An exposed tryptophan, just ahead of the active-site cysteines, marks the binding site on this target, a thioredoxin from an Alphaproteobacteria bacterium. The binder is a helical miniprotein of 94 residues.

Target sequence: MKVINDGEFAAEIQNSDVPVLVDFFAEWCSPCRQLTPVLEEVSNELGGKLKVVKMNIDDSPETPTNFGVRGIPTLIMFKNGEAVATHTGAMTKSKLTAWLNEQLD

Starting binder sequence: DDELEDLLEEMREINEEYDEILEENDELDDDFWEYYSYMQFVQHKFEKLLKNGDDEDLEELIEIVEEMLEEVEDEKFKKFLKKLLKKLKKMKKQ

A model of the two together, with the target as the first chain:
């Protein structure tokens, strides 16, 4: 999964033909490390229906502030350049899959 | 400063407790994950404040903690956030 920074964010969201899921994380975050392999599995299973990118909040503090990120991991789904759903906290694979399917309908 | 270090150590101990719970359990509910995510974030912001924070960083952390207090239902977490908020407001007067 691609890690993007504050300067890349707008282009990644606006230039995508599919919804974009942004995973806000940090290296010091234990639940973030647990979410990563789950997110990779689900992303692979969804194929090209969803674009998944990660943002390191230490390297890129502006975007998480702008979207009100108050805890990590936080997942924000973007459709057509707009935030449509937010989830804070790690999830099991089945819960993540269900949440994403709700948004991709 | 002694109060600040005590608070930071308390945050670290809480996060270690969450780490242990996570290792022992596969089926943790949404409240656990949410509280864990908040504590990781608060600890990071507090450490940043102590290192090189300014008045804007202090006000930002106060707002974050106040917002969390409105959402959090866990009494242990609330008690810690209230203690932290009290200290942060003291720092603002300096």
């Amino acid at each position: 999964m691609k890690v993007i920074n504050d300067g890349e964010f707008a282009a990644e969201i606006q230039n995508s033909d599919v919804p974009v899921l942004v995973d806000f994380f940090a290296e010091w975050c234990s639940p973030c490390r647990q979410l990563t392999p789950v997110l990779e599995e689900v992303s692979n299973e969804l194929g090209g229906k969803l674009k998944v990118v990660k943002m390191n909040i230490d390297d890129s503090p502006e975007t998480p502030t702008n979207f009100g990120v108050r805890g990590i991991p936080t997942l924000i789904m973007f459709k057509n350049g707009e935030a449509v759903a937010t989830h804070t906290g790690a999830m099991t694979k089945s819960k993540l899959t269900a949440w994403l399917n709700e948004q991709l309908d | 400063d002694d109060e600040l270090e005590d608070l930071l150590e308390e945050m670290r101990e809480i996060n270690e407790e969450y780490d242990e719970i996570l290792e022992e359990n596969d089926e943790l509910d949404d409240d656990f994950w949410e509280y864990y995510s908040y504590m990781q974030f608060v600890q990071h912001k507090f450490e940043k404040l102590l290192k090189n924070g300014d008045d804007e960083d202090l006000e930002e952390l106060i707002e974050i903690v106040e917002e969390m207090l409105e959402e959090v239902e866990d009494e242990k977490f609330k008690k810690f956030l209230k203690k932290l908020l009290k200290k942060l407001k003291k720092m603002k007067k300096q």

All structures and binding changes here come from a computational model and are not measured. Each round makes substitutions in the working design, the best binder so far. Target residues are always identified as such, and all others belong to the binder.

## Round 1

Problem: What comes of putting tyrosine in place of Glu60, glycine in place of Glu67 and asparagine in place of Met68, all in helix 3?

Solution: The calculation favors the set, which becomes the working design. Glu60 hardly reaches the target, whereas Tyr60 rests against target Thr65 and hydrogen-bonds to the backbone of target Val69. Gly67 gives up a salt bridge to target Arg70, but Asn68 adds a hydrogen bond to that arginine and Glu71 takes over the charge pairing, which may compensate.

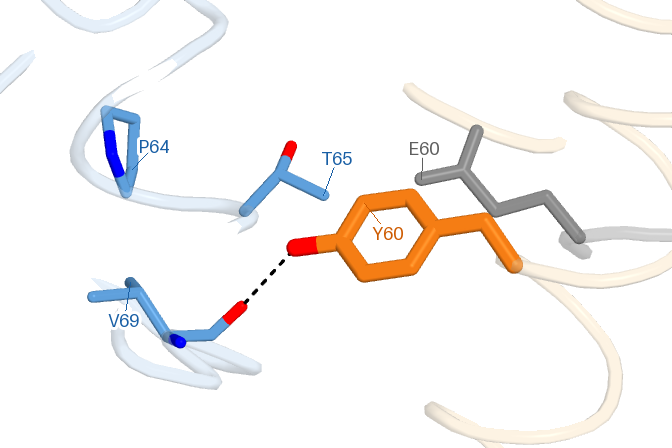
Tyrosine (orange) in place of Glu60 (gray), with target Pro64, Thr65 and Val69 in blue. Throughout, dashed lines are the polar contacts of just the one model drawn; a bond that most other predictions lack is treated as absent in the text.

## Round 2

Problem: How does the binder fare with valine in place of Phe41, asparagine in place of His44 and lysine in place of Glu71?

Solution: The calculation finds little difference, so the working design stands. In helix 2, Val41 keeps target Gly71 and Ile72 but no longer reaches target Ile57, Val69 or Arg70. Asn44 loses the hydrogen bond to target Asp58, and Lys71 the salt bridge to target Arg70. Despite gains elsewhere, the contacts do not explain why these losses cost so little.

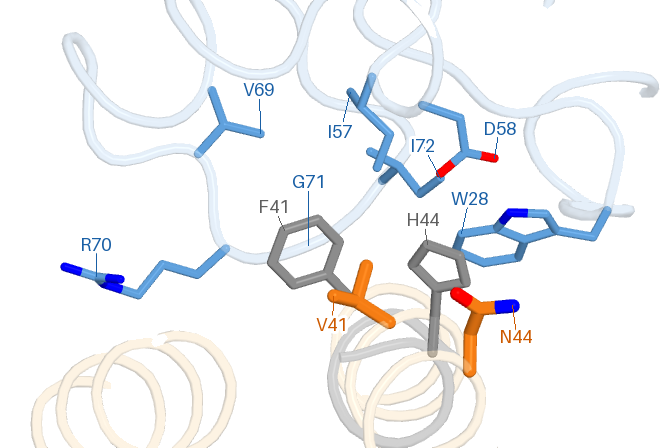
Valine in place of Phe41 and asparagine in place of His44, near target Trp28, Ile57, Asp58 and Ile72.

## Round 3

Problem: What is the effect of glutamate in place of Asp30 and threonine in place of Asn52?

Solution: The computed result is essentially unchanged, and neither is kept. Either acid at position 30 in helix 2 pairs with target Lys95, while loop position 52 makes no lasting contact in either form.

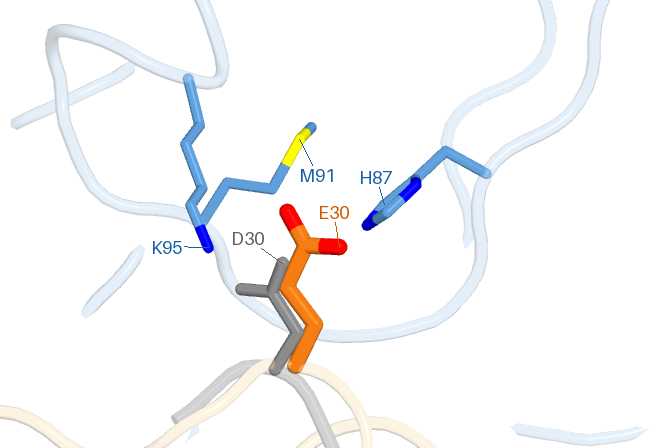
Glutamate in place of Asp30, with target His87, Met91 and Lys95.

## Round 4

Problem: What follows from phenylalanine in place of Tyr36 in helix 2 and glutamate in place of Lys90 in helix 4?

Solution: This pair is favored by the calculation and carried forward. Phe36 lies against target Ser30 and Pro31 as tyrosine does, so the hydroxyl seems dispensable. Elsewhere, Asp19 regains a hydrogen bond to target Ser30, Leu22 returns to target Gln34, and Ser37 pairs its backbone with that of target Ile72. Position 90 has no steady contact, but the effects of the two substitutions cannot be separated.

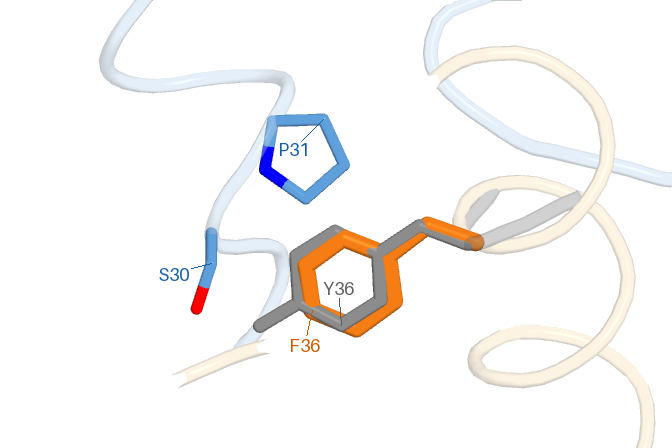
Phenylalanine in place of Tyr36, beside target Ser30 and Pro31.

## Round 5

Problem: What happens with glutamate in place of Asp19, lysine in place of Glu34 and glutamate in place of Gln40?

Solution: The calculation favors them, and all three join the working design. Position 19 still hydrogen-bonds to target Ser30, and position 34 only grazes the surface near target Thr88. Glu40, like glutamine, touches target Trp28 and bonds to the backbone of target Ser30. Such similar contacts leave the gain unexplained.

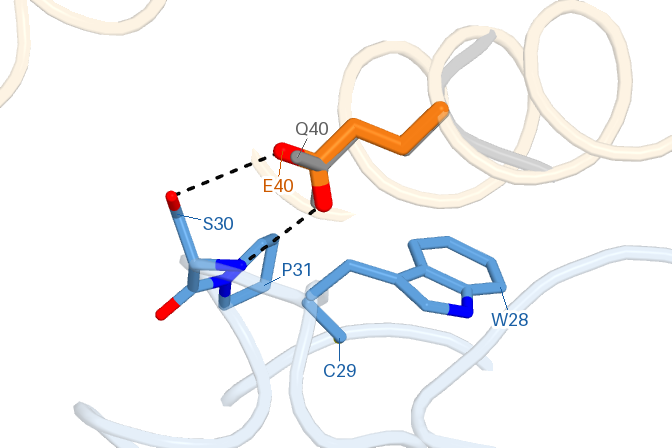
Glutamate in place of Gln40, with target Trp28, Cys29, Ser30 and Pro31.

## Round 6

Problem: How do isoleucine in place of Phe36 and aspartate in place of Asn68 perform?

Solution: They are strongly disfavored by the calculation and dropped. Ile36 loses the ring's hold on target Ser30 and Pro31, while Asp68 turns a hydrogen bond with target Arg70 into a salt bridge. Aromatic faces stack well on proline, so the missing ring is a plausible cause, though the aspartate may contribute.

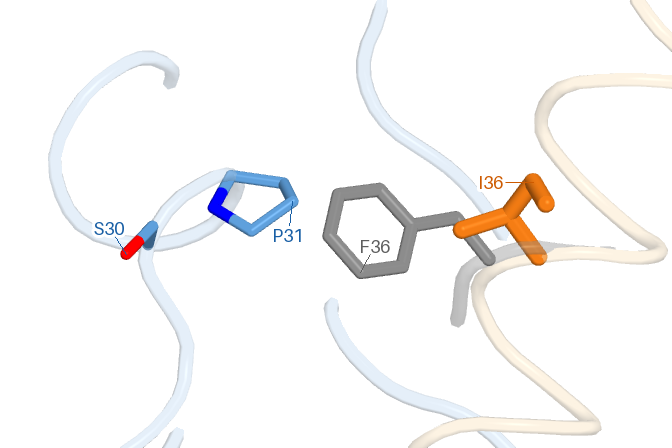
Isoleucine in place of Phe36, with target Ser30 and Pro31.

## Round 7

Problem: What results from histidine in place of Trp33, serine in place of Phe36 and alanine in place of Glu40?

Solution: The calculation disfavors the trio, which is set aside. His33 retains target Gly89 and Ala90 but lets go of target Pro31 and Gln34. Ser36 makes no stable contact, and Ala40 cannot supply the hydrogen bond to the backbone of target Ser30. These smaller helix 2 side chains probably leave the target's proline poorly covered.

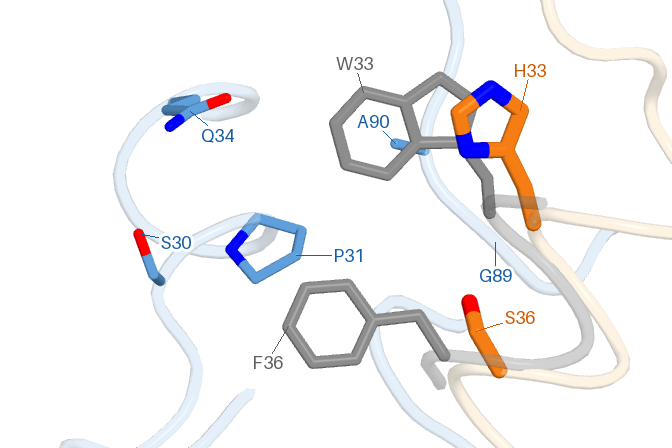
Histidine in place of Trp33 and serine in place of Phe36, with target Ser30, Pro31, Gln34, Gly89 and Ala90.

## Round 8

Problem: Where do isoleucine in place of Leu22 and glutamine in place of His44 leave the design?

Solution: The variant is disfavored by the calculation and not adopted. In helix 1, Leu22 sits against target Gln34, which Ile22 only brushes. Gln44 stays beside target Trp28 but lacks the histidine's hydrogen bonds to it and to target Asp58. Either loss could matter.

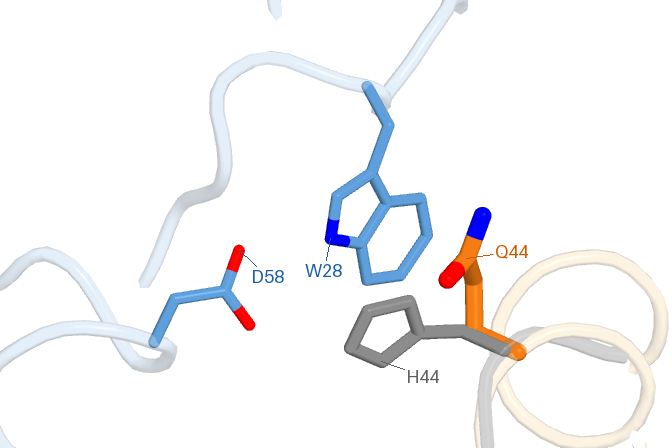
Glutamine in place of His44, with target Trp28 and Asp58.

## Round 9

Problem: What about isoleucine in place of Leu22, asparagine in place of His44 and glutamine in place of Glu71?

Solution: The calculation disfavors this set too, and the working design stays. Ile22 again slips from target Gln34, Asn44 lacks the histidine's hydrogen bonds, and neutral Gln71 forfeits the salt bridge to target Arg70. Round 2 tolerates both Asn44 and the loss of that bridge, which casts suspicion on Ile22 without isolating it.

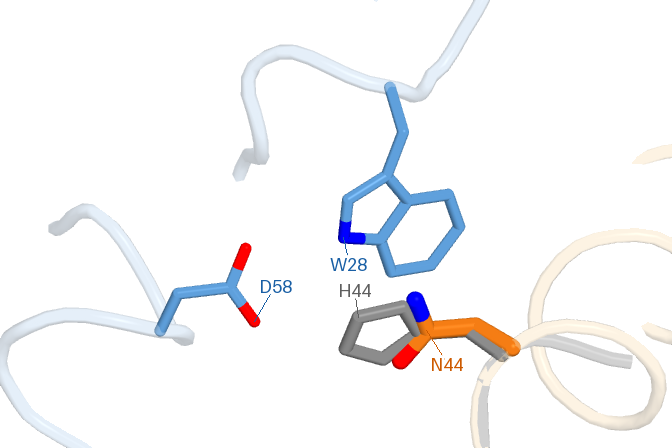
Asparagine in place of His44, with target Trp28 and Asp58.

## Round 10

Problem: What do arginine in place of Glu63 and aspartate in place of Glu71 do in helix 3?

Solution: Favored by the calculation, both enter the working design. Position 63 has no steady target contact before or after, and the shorter Asp71 preserves the salt bridge to target Arg70. That arginine gains hydrogen bonds with Tyr38 and the backbone of Gly67, suggesting that it settles more snugly between helices 2 and 3.

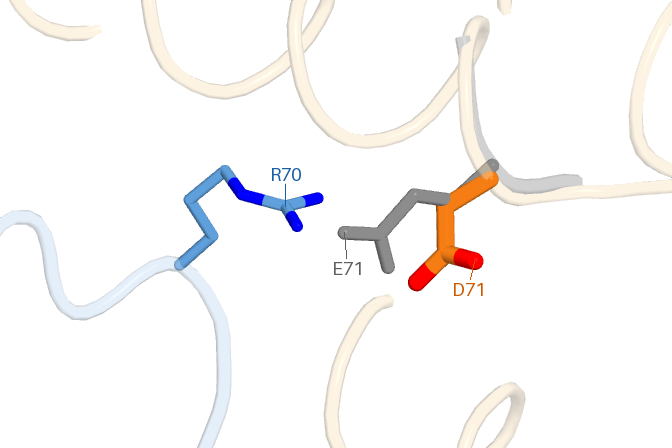
Aspartate in place of Glu71, beside target Arg70.

## Round 11

Problem: How does the design respond to valine in place of Leu22, aspartate in place of Glu40 and glutamate in place of Gly67?

Solution: The combination is disfavored by the calculation and discarded. Val22 scarcely reaches target Gln34. Asp40 keeps the bond to the backbone of target Ser30 but leans on target Trp28, whereas Glu40 by now touches target Cys29. Glu67 restores a salt bridge to target Arg70, yet Tyr60 loses target Thr65 and Val69, so the added charge pair apparently fails to offset the losses.

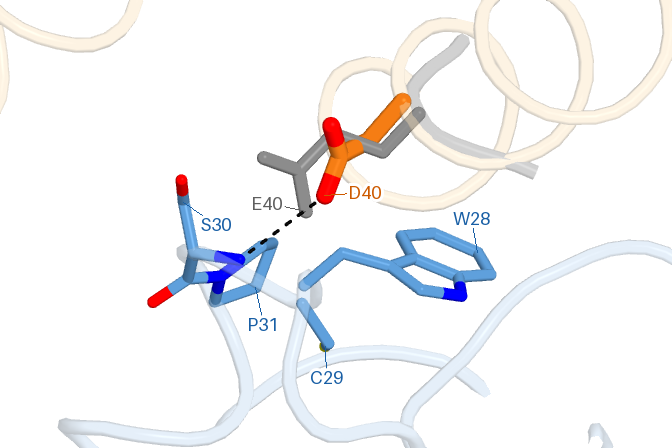
Aspartate in place of Glu40, with target Trp28, Cys29, Ser30 and Pro31.

## Round 12

Problem: What comes of valine in place of Leu22, valine in place of Tyr38 and tyrosine in place of Asn68?

Solution: The calculation disfavors them heavily, and none is retained. Tyr38 in helix 2 hydrogen-bonds to target Arg70 and spreads across target Arg70, Gly71 and Thr88, a surface Val38 hardly meets. Tyr68 touches the arginine without the asparagine's hydrogen bond, and Val22 again falls short of target Gln34. A weakened network around the arginine is probably part of the cost.

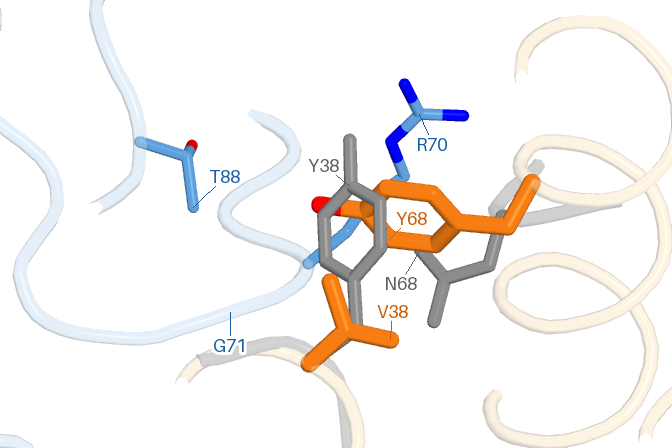
Valine in place of Tyr38 and tyrosine in place of Asn68, with target Arg70, Gly71 and Thr88.

## Round 13

Problem: What happens with proline in place of Leu22, arginine in place of Lys34 and methionine in place of Phe36?

Solution: Strongly disfavored by the calculation, this variant goes no further. Pro22 loses target Gln34 and, lacking a backbone amide hydrogen, may distort helix 1, where Glu19 also loses its bond to target Ser30. Met36 keeps target Pro31 but not target Ser30. Arg34 remains as peripheral as the lysine.

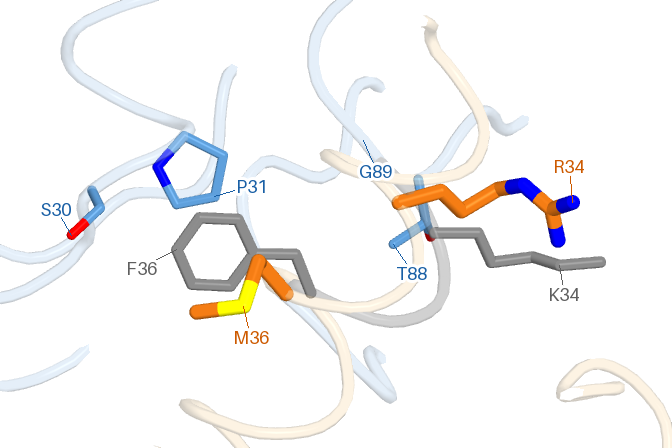
Methionine in place of Phe36 and arginine in place of Lys34, with target Ser30, Pro31, Thr88 and Gly89.

## Round 14

Problem: What is the effect of valine in place of Leu22 and serine in place of Tyr38?

Solution: The calculation disfavors the pair by a wide margin, so it is dropped. Val22 only skims target Gln34, and Ser38, despite its hydroxyl, reproduces neither the tyrosine's bond to target Arg70 nor its broad contact. Val22 also appears in the milder setback of round 11, which suggests that losing Tyr38 deepens the penalty.

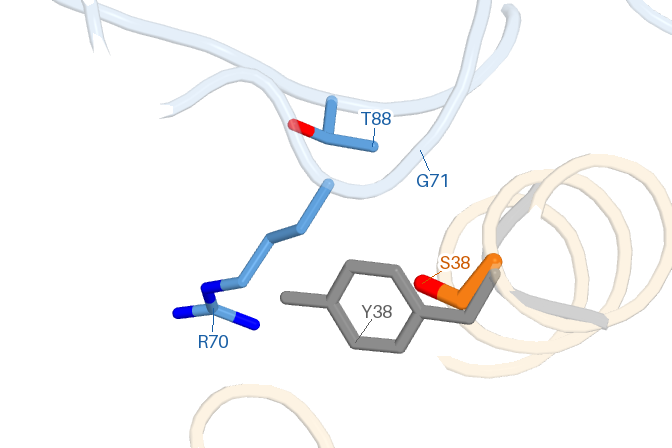
Serine in place of Tyr38, with target Arg70, Gly71 and Thr88.

## Round 15

Problem: How do lysine in place of Ser37 and aspartate in place of Asn68 fare?

Solution: They are sharply disfavored by the calculation and not kept. The model cannot place this binder reliably, so its new contacts are unknown. In the working design, Asn68 bonds to target Arg70, while Ser37 nestles against target Ile72 and hydrogen-bonds to its backbone. Asp68 still allows a defined complex in round 6, so the likelier trouble is a long lysine crowding a tight space.

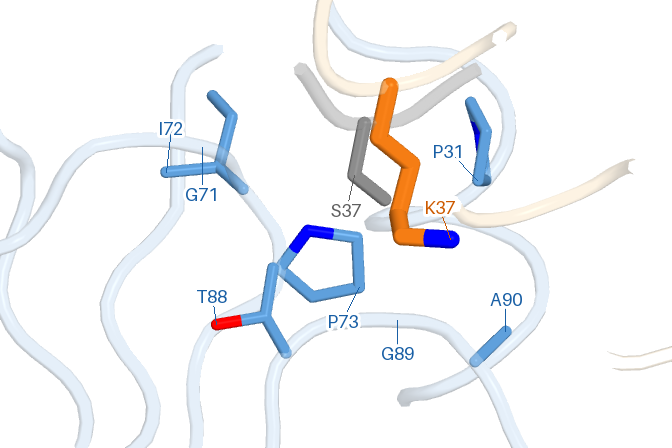
Lysine in place of Ser37, with target Pro31, Gly71, Ile72, Pro73 and Gly89.

## Round 16

Problem: What follows from serine in place of Asp30 and tyrosine in place of Glu40?

Solution: The calculation strongly disfavors the pair, leaving the working design unchanged. Uncharged Ser30 on the binder loses the salt bridge to target Lys95. Tyr40 lies across target Trp28, Ser30 and Pro31 but lacks the glutamate's hydrogen bond to the target backbone, and Ser37 loses a bond to target Ile72. The added bulk seems a poor trade for these polar links.

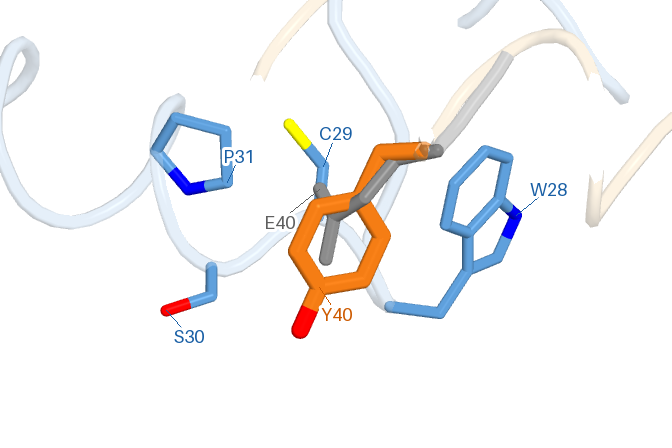
Tyrosine in place of Glu40, with target Trp28, Cys29, Ser30 and Pro31.

## Round 17

Problem: What results from phenylalanine in place of Leu22, tryptophan in place of Tyr38 and methionine in place of Phe41?

Solution: The set is heavily disfavored by the calculation and left behind. Phe22 extends its contact to target Ser30 and Pro31, but Trp38 only grazes target Arg70, without the tyrosine's hydrogen bond. Met41 picks up target Trp28 while losing target Val69 and Ile72. Poorer fit along the arginine's loop may outweigh the new contacts.

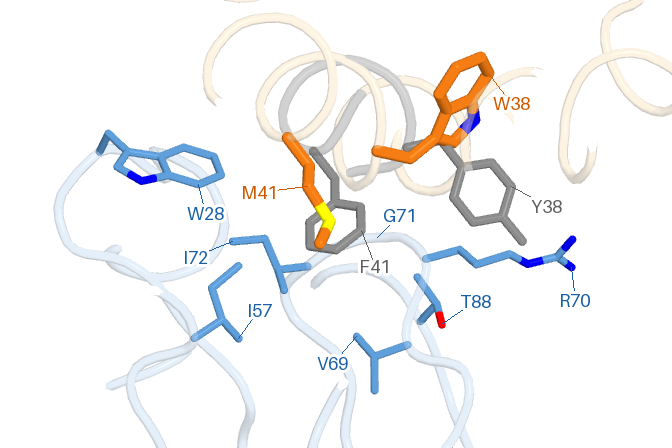
Methionine in place of Phe41 and tryptophan in place of Tyr38, with target Trp28, Ile57, Val69, Arg70 and Ile72.

## What the target asks of a binder

The best design comes from round 10 and carries the substitutions of rounds 1, 4, 5 and 10. The calculation greatly favors it over the start and predicts its interface with confidence.

Final binder sequence: DDELEDLLEEMREINEEYEEILEENDELDDDFWKYFSYMEFVQHKFEKLLKNGDDEDLEYLIRIVEGNLEDVEDEKFKKFLKKLLKKLKEMKKQ

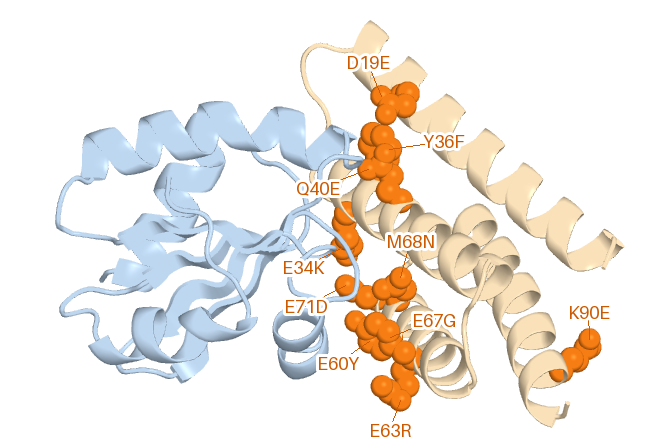
The final complex, with the target pale blue, the binder pale orange and side chains that differ from the start as orange spheres.

The predictions favor an interface built on helix 2, though grouped substitutions make each position's role an inference. Aromatic Trp33 and Phe36 cover target Pro31, small Ser37 meets the backbone of target Ile72, and Tyr38 and Phe41 line the loop bearing target Arg70. Glu40 and His44 supply hydrogen bonds around target Trp28, although smaller residues at 41 and 44 are tolerated in one combination.

Around this core, the predictions favor leucine at 22 against target Gln34, either acid at 30 for target Lys95, and tyrosine at 60 against target Thr65. Target Arg70 is best served by the combination of Tyr38, the Gly67 backbone, Asn68 and Asp71.

The predictions argue against a long side chain at 37, a nonaromatic one at 36, and replacing Leu22 or Tyr38. They also give no reward to an extra salt bridge or a larger ring that arrives alongside losses of close fit and hydrogen bonding elsewhere.